The target was the sulfur carrier protein ThiS from Candidatus Pelagibacteraceae.

Target sequence (residues cited without a prefix): MEIQLNGNAYPLDKECNIDDFLSKLSIDKTKVAVELNKSVVPKDKYSVTKLAHKDVVEIVTFIGGG

Starting antibody Fv (heavy chain H: and light chain L:, each numbered sequentially): VH: QVQLQESGPGLVKPSETLSLTCTVSGGSISGGYYYWGWIRQPPGKGLEWIGSIFYDGSTNYNPSLKSRVTISVDTSKNQFSLKMNSMTAADTAVYYCARERERVIIDDPNVPTSWIGYWGQGTLVTVSS VL: QSALTQPPSVSGAPGQRVAISCTGSSAYLPANGNVHWYQQLPRTAPKLLIYGGSKRPSGVPDRFSGSQSGTSASLVITGLQPEDEADYFCQSLDNSRRVLVFGTGTKVTVL

A model of the two together, with the target as the first chain:
Amino acid sequence: MEIQLNGNAYPLDKECNIDDFLSKLSIDKTKVAVELNKSVVPKDKYSVTKLAHKDVVEIVTFIGGG
Amino acid sequence: QVQLQESGPGLVKPSETLSLTCTVSGGSISGGYYYWGWIRQPPGKGLEWIGSIFYDGSTNYNPSLKSRVTISVDTSKNQFSLKMNSMTAADTAVYYCARERERVIIDDPNVPTSWIGYWGQGTLVTVSS
Amino acid sequence: QSALTQPPSVSGAPGQRVAISCTGSSAYLPANGNVHWYQQLPRTAPKLLIYGGSKRPSGVPDRFSGSQSGTSASLVITGLQPEDEADYFCQSLDNSRRVLVFGTGTKVTVL
Repeated sequence: MEIQLNGNAYPLDKECNIDDFLSKLSIDKTKVAVELNKSVVPKDKYSVTKLAHKDVVEIVTFIGGG
Repeated sequence: QVQLQESGPGLVKPSETLSLTCTVSGGSISGGYYYWGWIRQPPGKGLEWIGSIFYDGSTNYNPSLKSRVTISVDTSKNQFSLKMNSMTAADTAVYYCARERERVIIDDPNVPTSWIGYWGQGTLVTVSS
Repeated sequence: QSALTQPPSVSGAPGQRVAISCTGSSAYLPANGNVHWYQQLPRTAPKLLIYGGSKRPSGVPDRFSGSQSGTSASLVITGLQPEDEADYFCQSLDNSRRVLVFGTGTKVTVL
């Protein structure tokens, strides 16, 4: 199956939740927000939110203070 | 669709402080994960990023301007603002407000990237005695 | 050098291909997807043209394309049209200082 990840096609072999997906990408989930199909997913829902074929995923960052 | 509109004086005397406000409509400053920025362009010249603010008040500034720039946000009015002290003729420019988006680069997720998705129409500020 | 450098101008006849380079140090171009492009039509605000190195926002024609390799990025316009006469700026994030950096700008003239 395949998703759109930050504007690019990204193959997934199996369904996975957002926690496992971010871990696979080596992304620190405390430094990002995930938008799934244009909606922000609350962090407490990462482990129960599964990615499906043709999902649109954006992984955004926010960095406080300069 | 988000829209941004600059407001403030078009004329500032040398040594005085510029104060500009950007009003955001069609979306909320606190409604997503965006930075809210200011960019300027002297007539006929290139673009210079001034700085940006996140809705929690945290800021990043261009180091060349940091000593005289303050950016602030008022989420209750859905506005953000620029103050720039000690204006000179060299500061004459069109000033743009902007909405910035920052994402990880998937192939190198420790490296962020940031771009401007929406620009205001711009306001000319002339510094003249 | 701490800036992104672009040629000051390029020109082409209608229907031709033009290319605009954007070069800088590895601090500005550390990975693919770190360069974005803006089109500024005369007397207007800039508009996002290409983001993430190669992606086009909705409404941008496919004759505009972007690519990035090493310390260089490129914007290509194929099938050049009179309405493409504008200034074009590349932009990246200087991660070491957390600063958005614009290129020097390129004027495209349609002959």

All structures and binding effects described here were computational predictions, not measurements.

Step 1 combined H:Y33V+H:R103F. In CDR-H1, H:Y33 had lain against A33, V40, V60 and F62. In CDR-H3, H:R103 had formed a salt bridge with E58, hydrogen-bonded to the N6 backbone and contacted N6, I59 and V60. The pair was computed to be unfavorable. Valine reached only V60 and F62, while phenylalanine rested on N6, E58 and V60 without the polar bonds. Either loss could have been responsible.

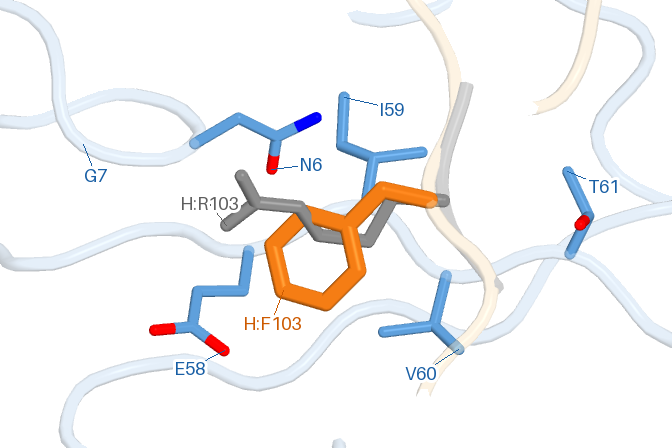
H:R103F near N6, E58 and V60, with the old side chain in gray, the new one in orange and target residues in blue. The close-ups each come from a single predicted structure, whose polar contacts are dashed; some don't hold up in repeat predictions, and the text doesn't count them.

Step 2 introduced H:S58N in CDR-H2, where serine had only grazed I63, G64 and G65. The computed effect was neutral. Asparagine settled against I63, a contact that apparently added little, and the starting design was retained.

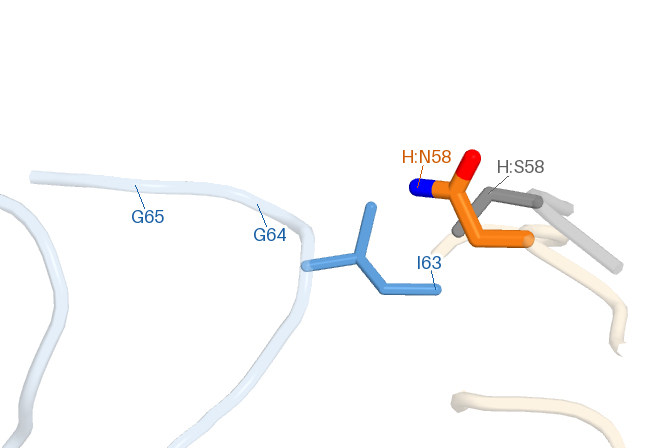
H:S58N beside I63, G64 and G65.

In step 3, H:Y35W+H:R101I replaced a CDR-H1 tyrosine that contacted F62 and I63 and hydrogen-bonded to the I63 backbone, and a CDR-H3 arginine that touched V60 and formed salt bridges with E35 and E58. This was computed to be strongly unfavorable. The complex could not be modelled reliably. Leaving the glutamates without their positive partner was a plausible cause, although the bulk of tryptophan may also have mattered.

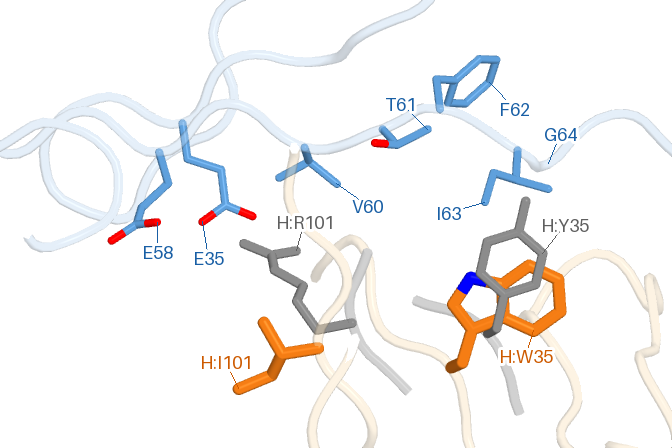
H:Y35W+H:R101I with E35, E58, V60, F62 and I63.

Step 4 made H:R103L alone, again removing the arginine bonded to E58 and the N6 backbone. Computed to be favorable, it gave the best design so far. Leucine lay against N6, E58 and V60. In CDR-L2, L:K55 exchanged its hydrogen bonds to G7 and N8 for one to the N6 backbone, and H:F54 lost contact with F62. The salt bridge was thus dispensable, perhaps because a compact nonpolar side chain suited the surface around V60 while H:R101 still supplied charge.

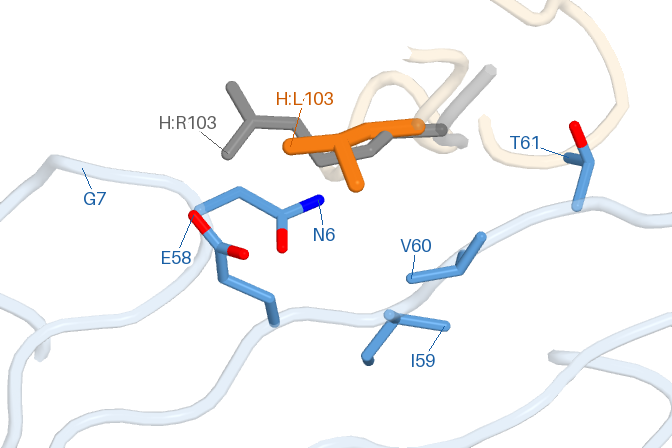
H:R103L with N6, E58, I59 and V60.

Step 5 tested H:Y33F+H:F54L+H:I106W. H:Y33 had covered A33, V40, V60 and F62, H:F54 in CDR-H2 had brushed G64, and H:I106 in CDR-H3 had rested on L5 and N6. The set was computed to be highly unfavorable, and no dependable binding mode emerged. Tryptophan may have been too large for the site at L5, but its effect was not isolated.

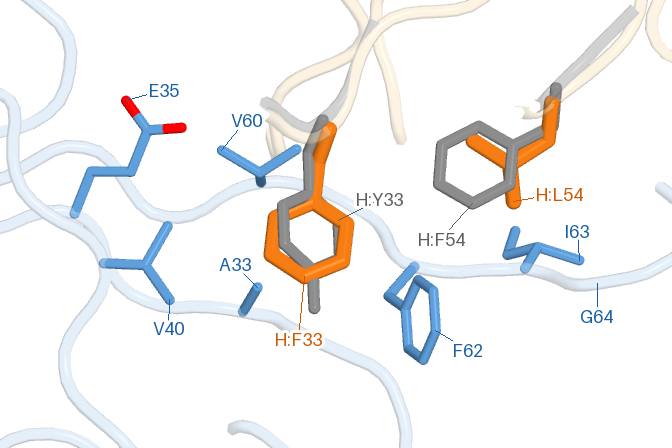
H:Y33F+H:F54L near A33, V40, V60, F62 and G64.

Step 6, L:R98H, changed a CDR-L3 residue that had no persistent contact with ThiS. Computed binding was essentially unchanged. Histidine likewise stayed clear of the target, and the mutation was not kept.

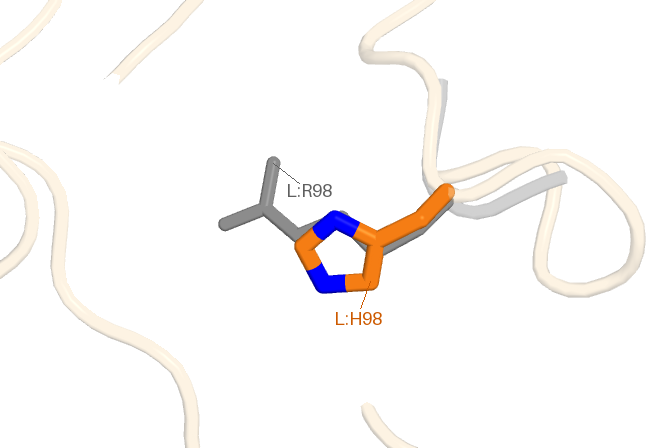
L:R98H, with no target residue close enough to be drawn.

Step 7 placed H:Y33N at the tyrosine spanning A33, V40, V60 and F62. The substitution was computed to be unfavorable. Asparagine retained only V60, and H:L103 lost its contact with E58. A short polar side chain was probably a poor match for this hydrophobic patch.

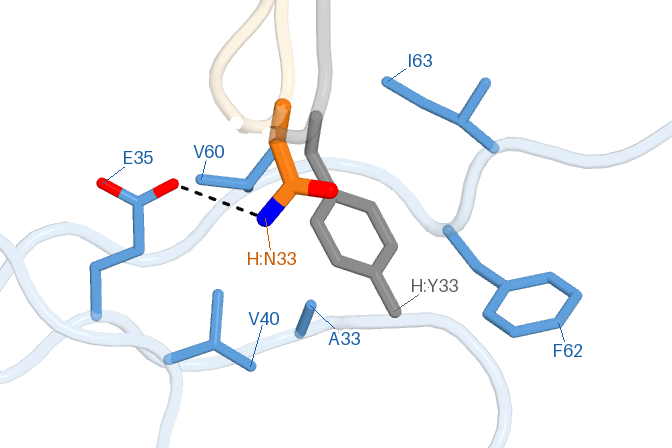
H:Y33N facing A33, V40, V60 and F62.

Step 8 paired H:P112A+L:R98H. The CDR-H3 proline had just reached T61, and the arginine had no lasting target contact. Together they were computed to be favorable, and both were carried forward. Contacts did not explain the gain, as alanine still only skimmed T61 and histidine remained unengaged. Because L:R98H alone had been neutral, removing the proline probably mattered, perhaps by relaxing the loop.

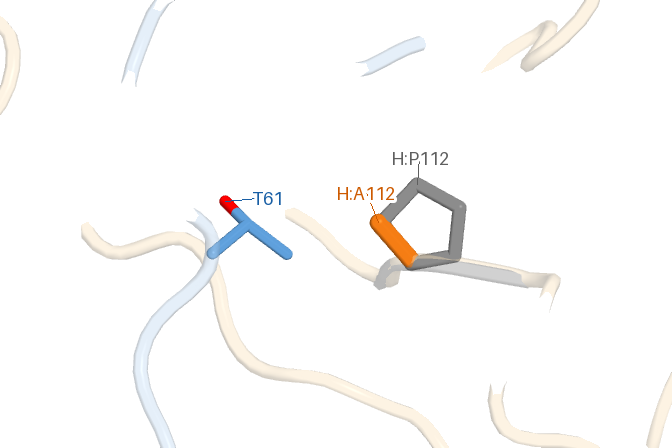
H:P112A next to T61.

In step 9, L:P30A altered a CDR-L1 proline that did not steadily touch the target. No appreciable effect was computed. Alanine made no stable contact either, and proline was retained.

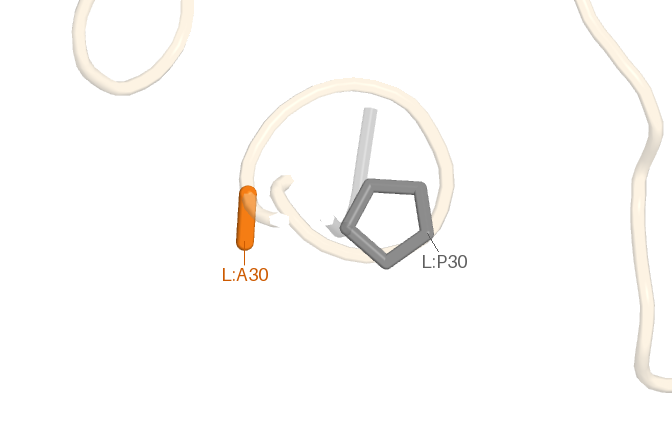
L:P30A, with the old binder laid onto the new pose and no target residue close enough to be drawn.

Step 10 examined H:F54L alone, at a phenylalanine that now rested on I63. It was computed to be neutral and was not adopted. Leucine made only glancing contact with F62 and G64, suggesting that the aromatic ring was not essential.

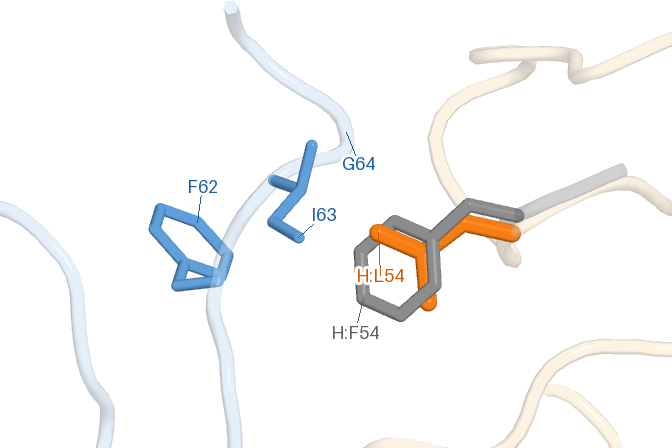
H:F54L with F62, I63 and G64.

Step 11 made H:T59R in CDR-H2, where threonine had no steady target contact in the best design so far. The computation showed about the same binding. Arginine found no partner, so threonine stayed.

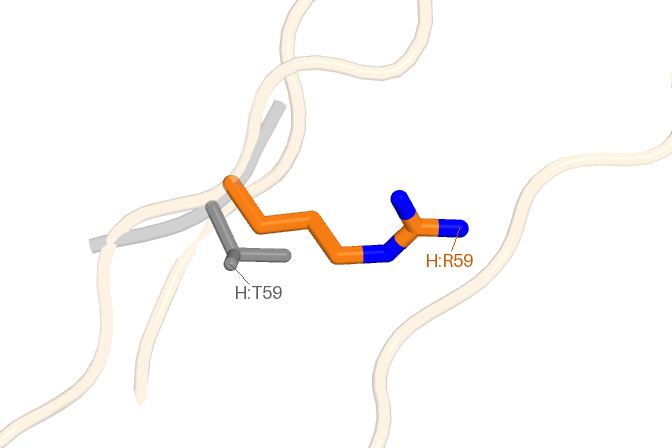
H:T59R, with no target residue near enough to be shown.

Step 12 replaced three aromatic residues through H:Y33V+H:Y35R+H:F54L. H:Y33 had contacted A33, V40 and V60, while H:Y35 and H:F54 had both lain against I63. The combination was computed to be favorable and became the best design so far. H:V33 only skirted its patch, H:R35 grazed F62, and H:L54 sat against F62. L:H98 now reached I63, while H:E102 lost a hydrogen bond to T61. Removing the rings may have let the target's C-terminal segment settle toward the light chain, but no single mutation could be credited.

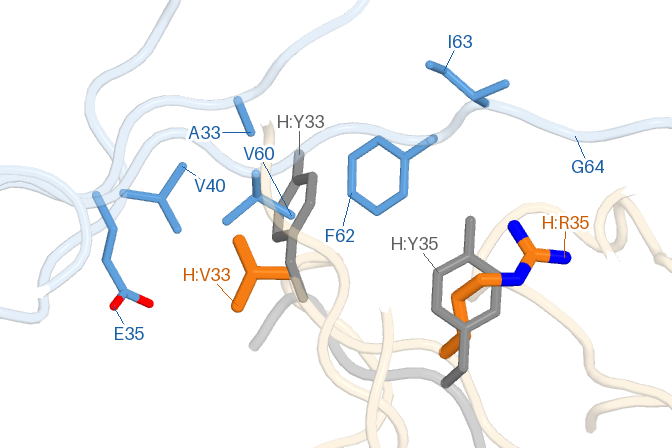
H:Y33V+H:Y35R with A33, E35, V40, V60, F62 and I63.

Step 13 introduced H:V104T+H:A112D in CDR-H3. H:V104 had hydrogen-bonded through its backbone to N6 and the I59 backbone and had contacted I59 and T61; H:A112 had lightly touched T61 and I63. A large unfavorable effect was computed. Threonine kept only the bond to N6, and aspartate pressed against T61. Added polarity beside I59 may have loosened the backbone pairing, though the cost of partly burying a carboxylate could also have contributed.

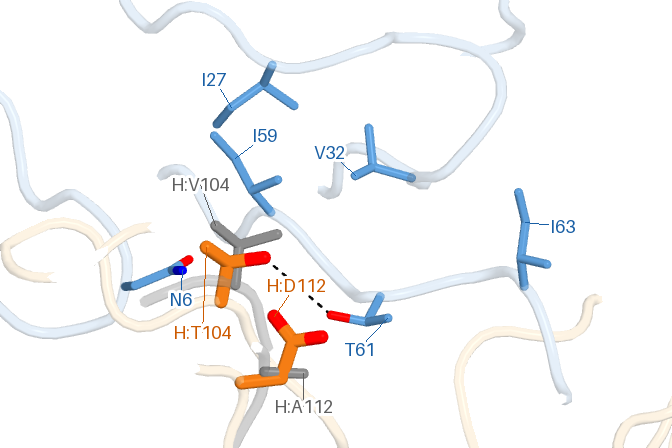
H:V104T+H:A112D with N6, I59, T61 and I63.

Step 14 comprised H:L103F+H:V104P+L:K55R. The leucine had contacted N6, E58 and V60, the valine had bonded to N6 and I59, and the lysine had touched G7 and hydrogen-bonded to N8. These mutations were computed to be strongly unfavorable, leaving the binding geometry uncertain. Proline lacks a backbone NH and could have disrupted the pairing with I59, although the other mutations were not ruled out.

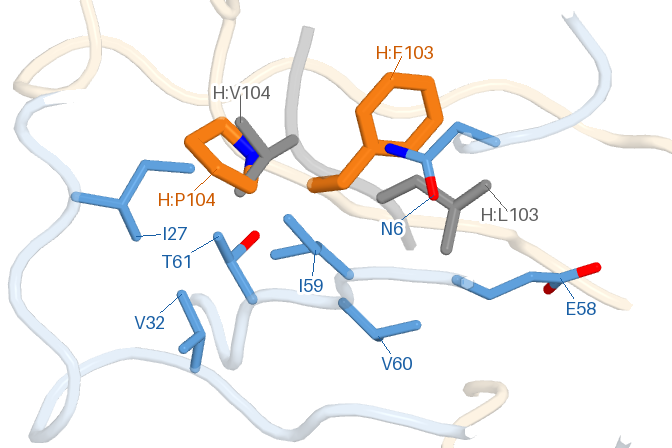
H:L103F+H:V104P near N6, E58, I59, V60 and T61.

Step 15 restored two starting residues with H:V33Y+L:H98R. Valine had been in marginal contact with A33, E35, V40, V60 and F62, and histidine had rested on I63. The double reversion was computed to be unfavorable. Tyrosine again covered A33, V40, V60 and F62, and H:E102 regained its hydrogen bond to T61, but arginine did not hold I63. The histidine contact may have come to outweigh these gains, or tyrosine may have fitted poorly beside H:R35.

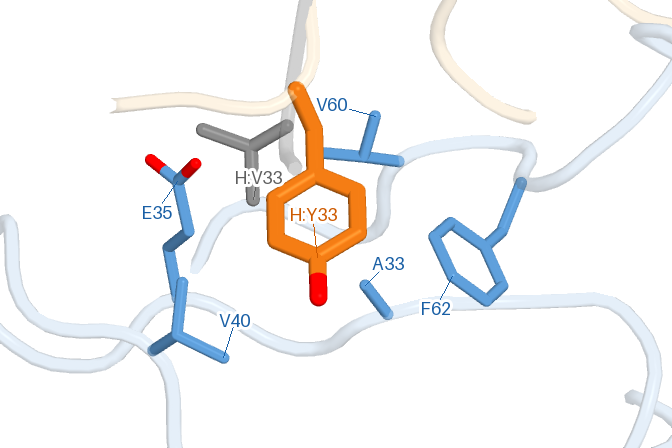
H:V33Y against A33, V40, V60 and F62.

In step 16, H:V111L enlarged a CDR-H3 residue with no sustained target contact. The computed effect was favorable, making this the best design so far. Leucine did not engage ThiS either, so direct contacts offered no explanation; better support of the loop was one possibility.

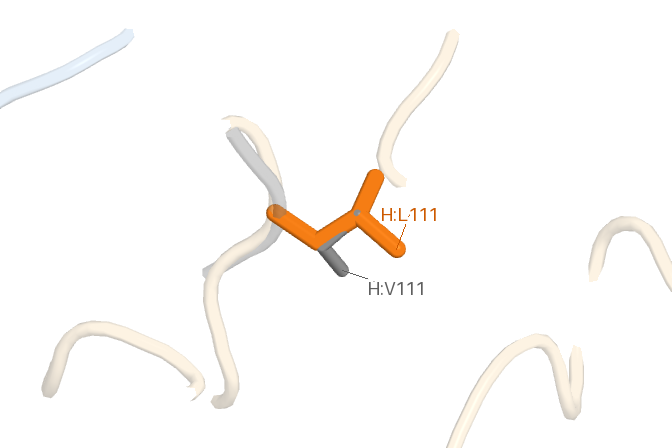
H:V111L, with no target residue within drawing range.

Step 17 combined H:L54D+H:N60H+H:I106L. H:L54 had lain against F62, H:N60 in CDR-H2 had contacted G64 and hydrogen-bonded to the G65 backbone, and H:I106 had touched L5 and N6. The result was computed to be markedly unfavorable. Aspartate merely brushed F62, I63 and G64, histidine lost the target, and H:L106 preserved the isoleucine's contacts. H:V104 lost contact with I27, while H:E102 regained its bond to T61. A charge beside F62 and a weaker hold on the glycine tail were plausible causes that could not be separated.

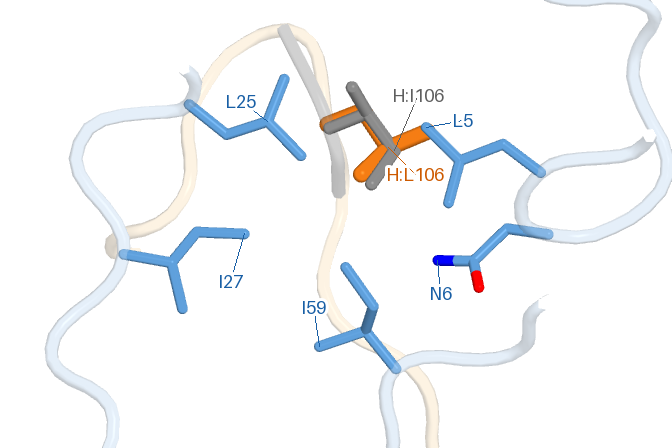
H:I106L with L5, N6, L25 and I27.

Step 18 made H:L54Y at the leucine contacting F62. It was computed to be neither favorable nor unfavorable, and leucine was kept. Tyrosine maintained the F62 contact and hydrogen-bonded to the T61 backbone, while H:V33 gained contacts with A33 and F62 and a backbone hydrogen bond to E35. These gains were apparently offset as H:N60 lost its bond to G65, H:L103 left E58 and H:V104 left I27.

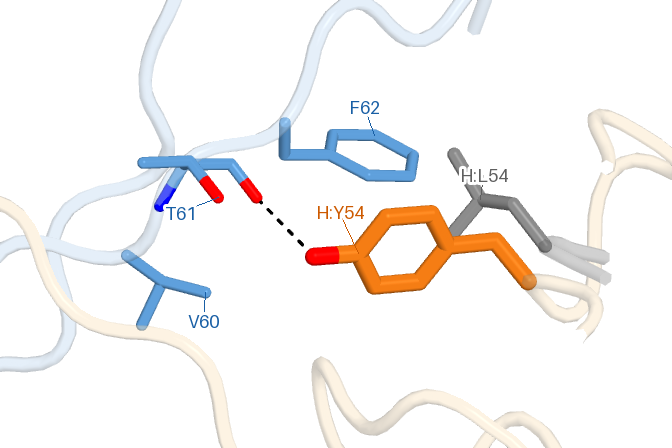
H:L54Y with V60, T61 and F62.

The best design overall came from step 16 and carried H:Y33V+H:Y35R+H:F54L+H:R103L+H:V111L+H:P112A+L:R98H. Its interface was confidently modelled, and it was computed to be far more favorable than the starting design.

Final sequences: VH: QVQLQESGPGLVKPSETLSLTCTVSGGSISGGVYRWGWIRQPPGKGLEWIGSILYDGSTNYNPSLKSRVTISVDTSKNQFSLKMNSMTAADTAVYYCARERELVIIDDPNLATSWIGYWGQGTLVTVSS VL: QSALTQPPSVSGAPGQRVAISCTGSSAYLPANGNVHWYQQLPRTAPKLLIYGGSKRPSGVPDRFSGSQSGTSASLVITGLQPEDEADYFCQSLDNSRHVLVFGTGTKVTVL

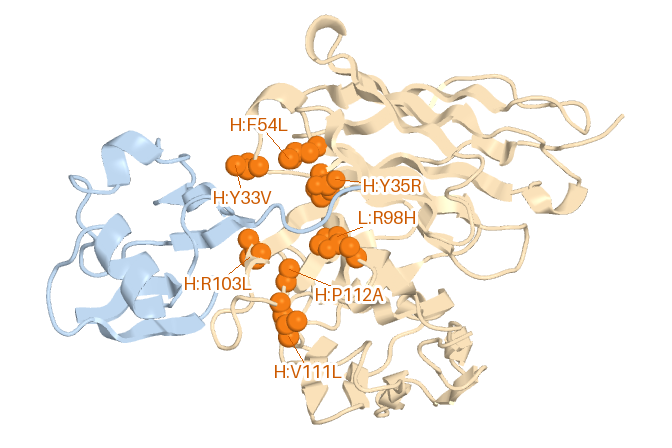
The whole final complex, with the target in pale blue, the binder in pale orange and side chains that differ from the start as orange spheres.

The predictions favored a binder whose CDR-H3 paired with the target strand, through backbone hydrogen bonds from H:E102 to T61 and H:V104 to I59. Around this pairing, the preferred design placed a positive charge at H:101 against E35 and E58, leucine at H:103 over V60, and nonpolar residues at H:104, H:106 and H:109 against L5, I27 and I59. L:K55 supplied a hydrogen bond to N8.

Toward the C terminus, the models accepted leucine, phenylalanine or tyrosine at H:54 near F62 and I63, and placed L:H98 against I63 with a hydrogen bond to its backbone. H:T59, H:N60 and framework residue H:K66 bonded to the backbone of the glycine tail. Alanine at H:112 and leucine at H:111 were favored despite little or no target contact, whereas valine at H:33 was favored only alongside H:R35 and H:L54.

Asparagine at H:33 was disfavored on its own. Other features to avoid were inferred only from combined mutations: loss of the charge at H:101, threonine or proline at H:104, aspartate at H:54 or H:112, histidine at H:60, and large aromatic side chains at H:103 or H:106.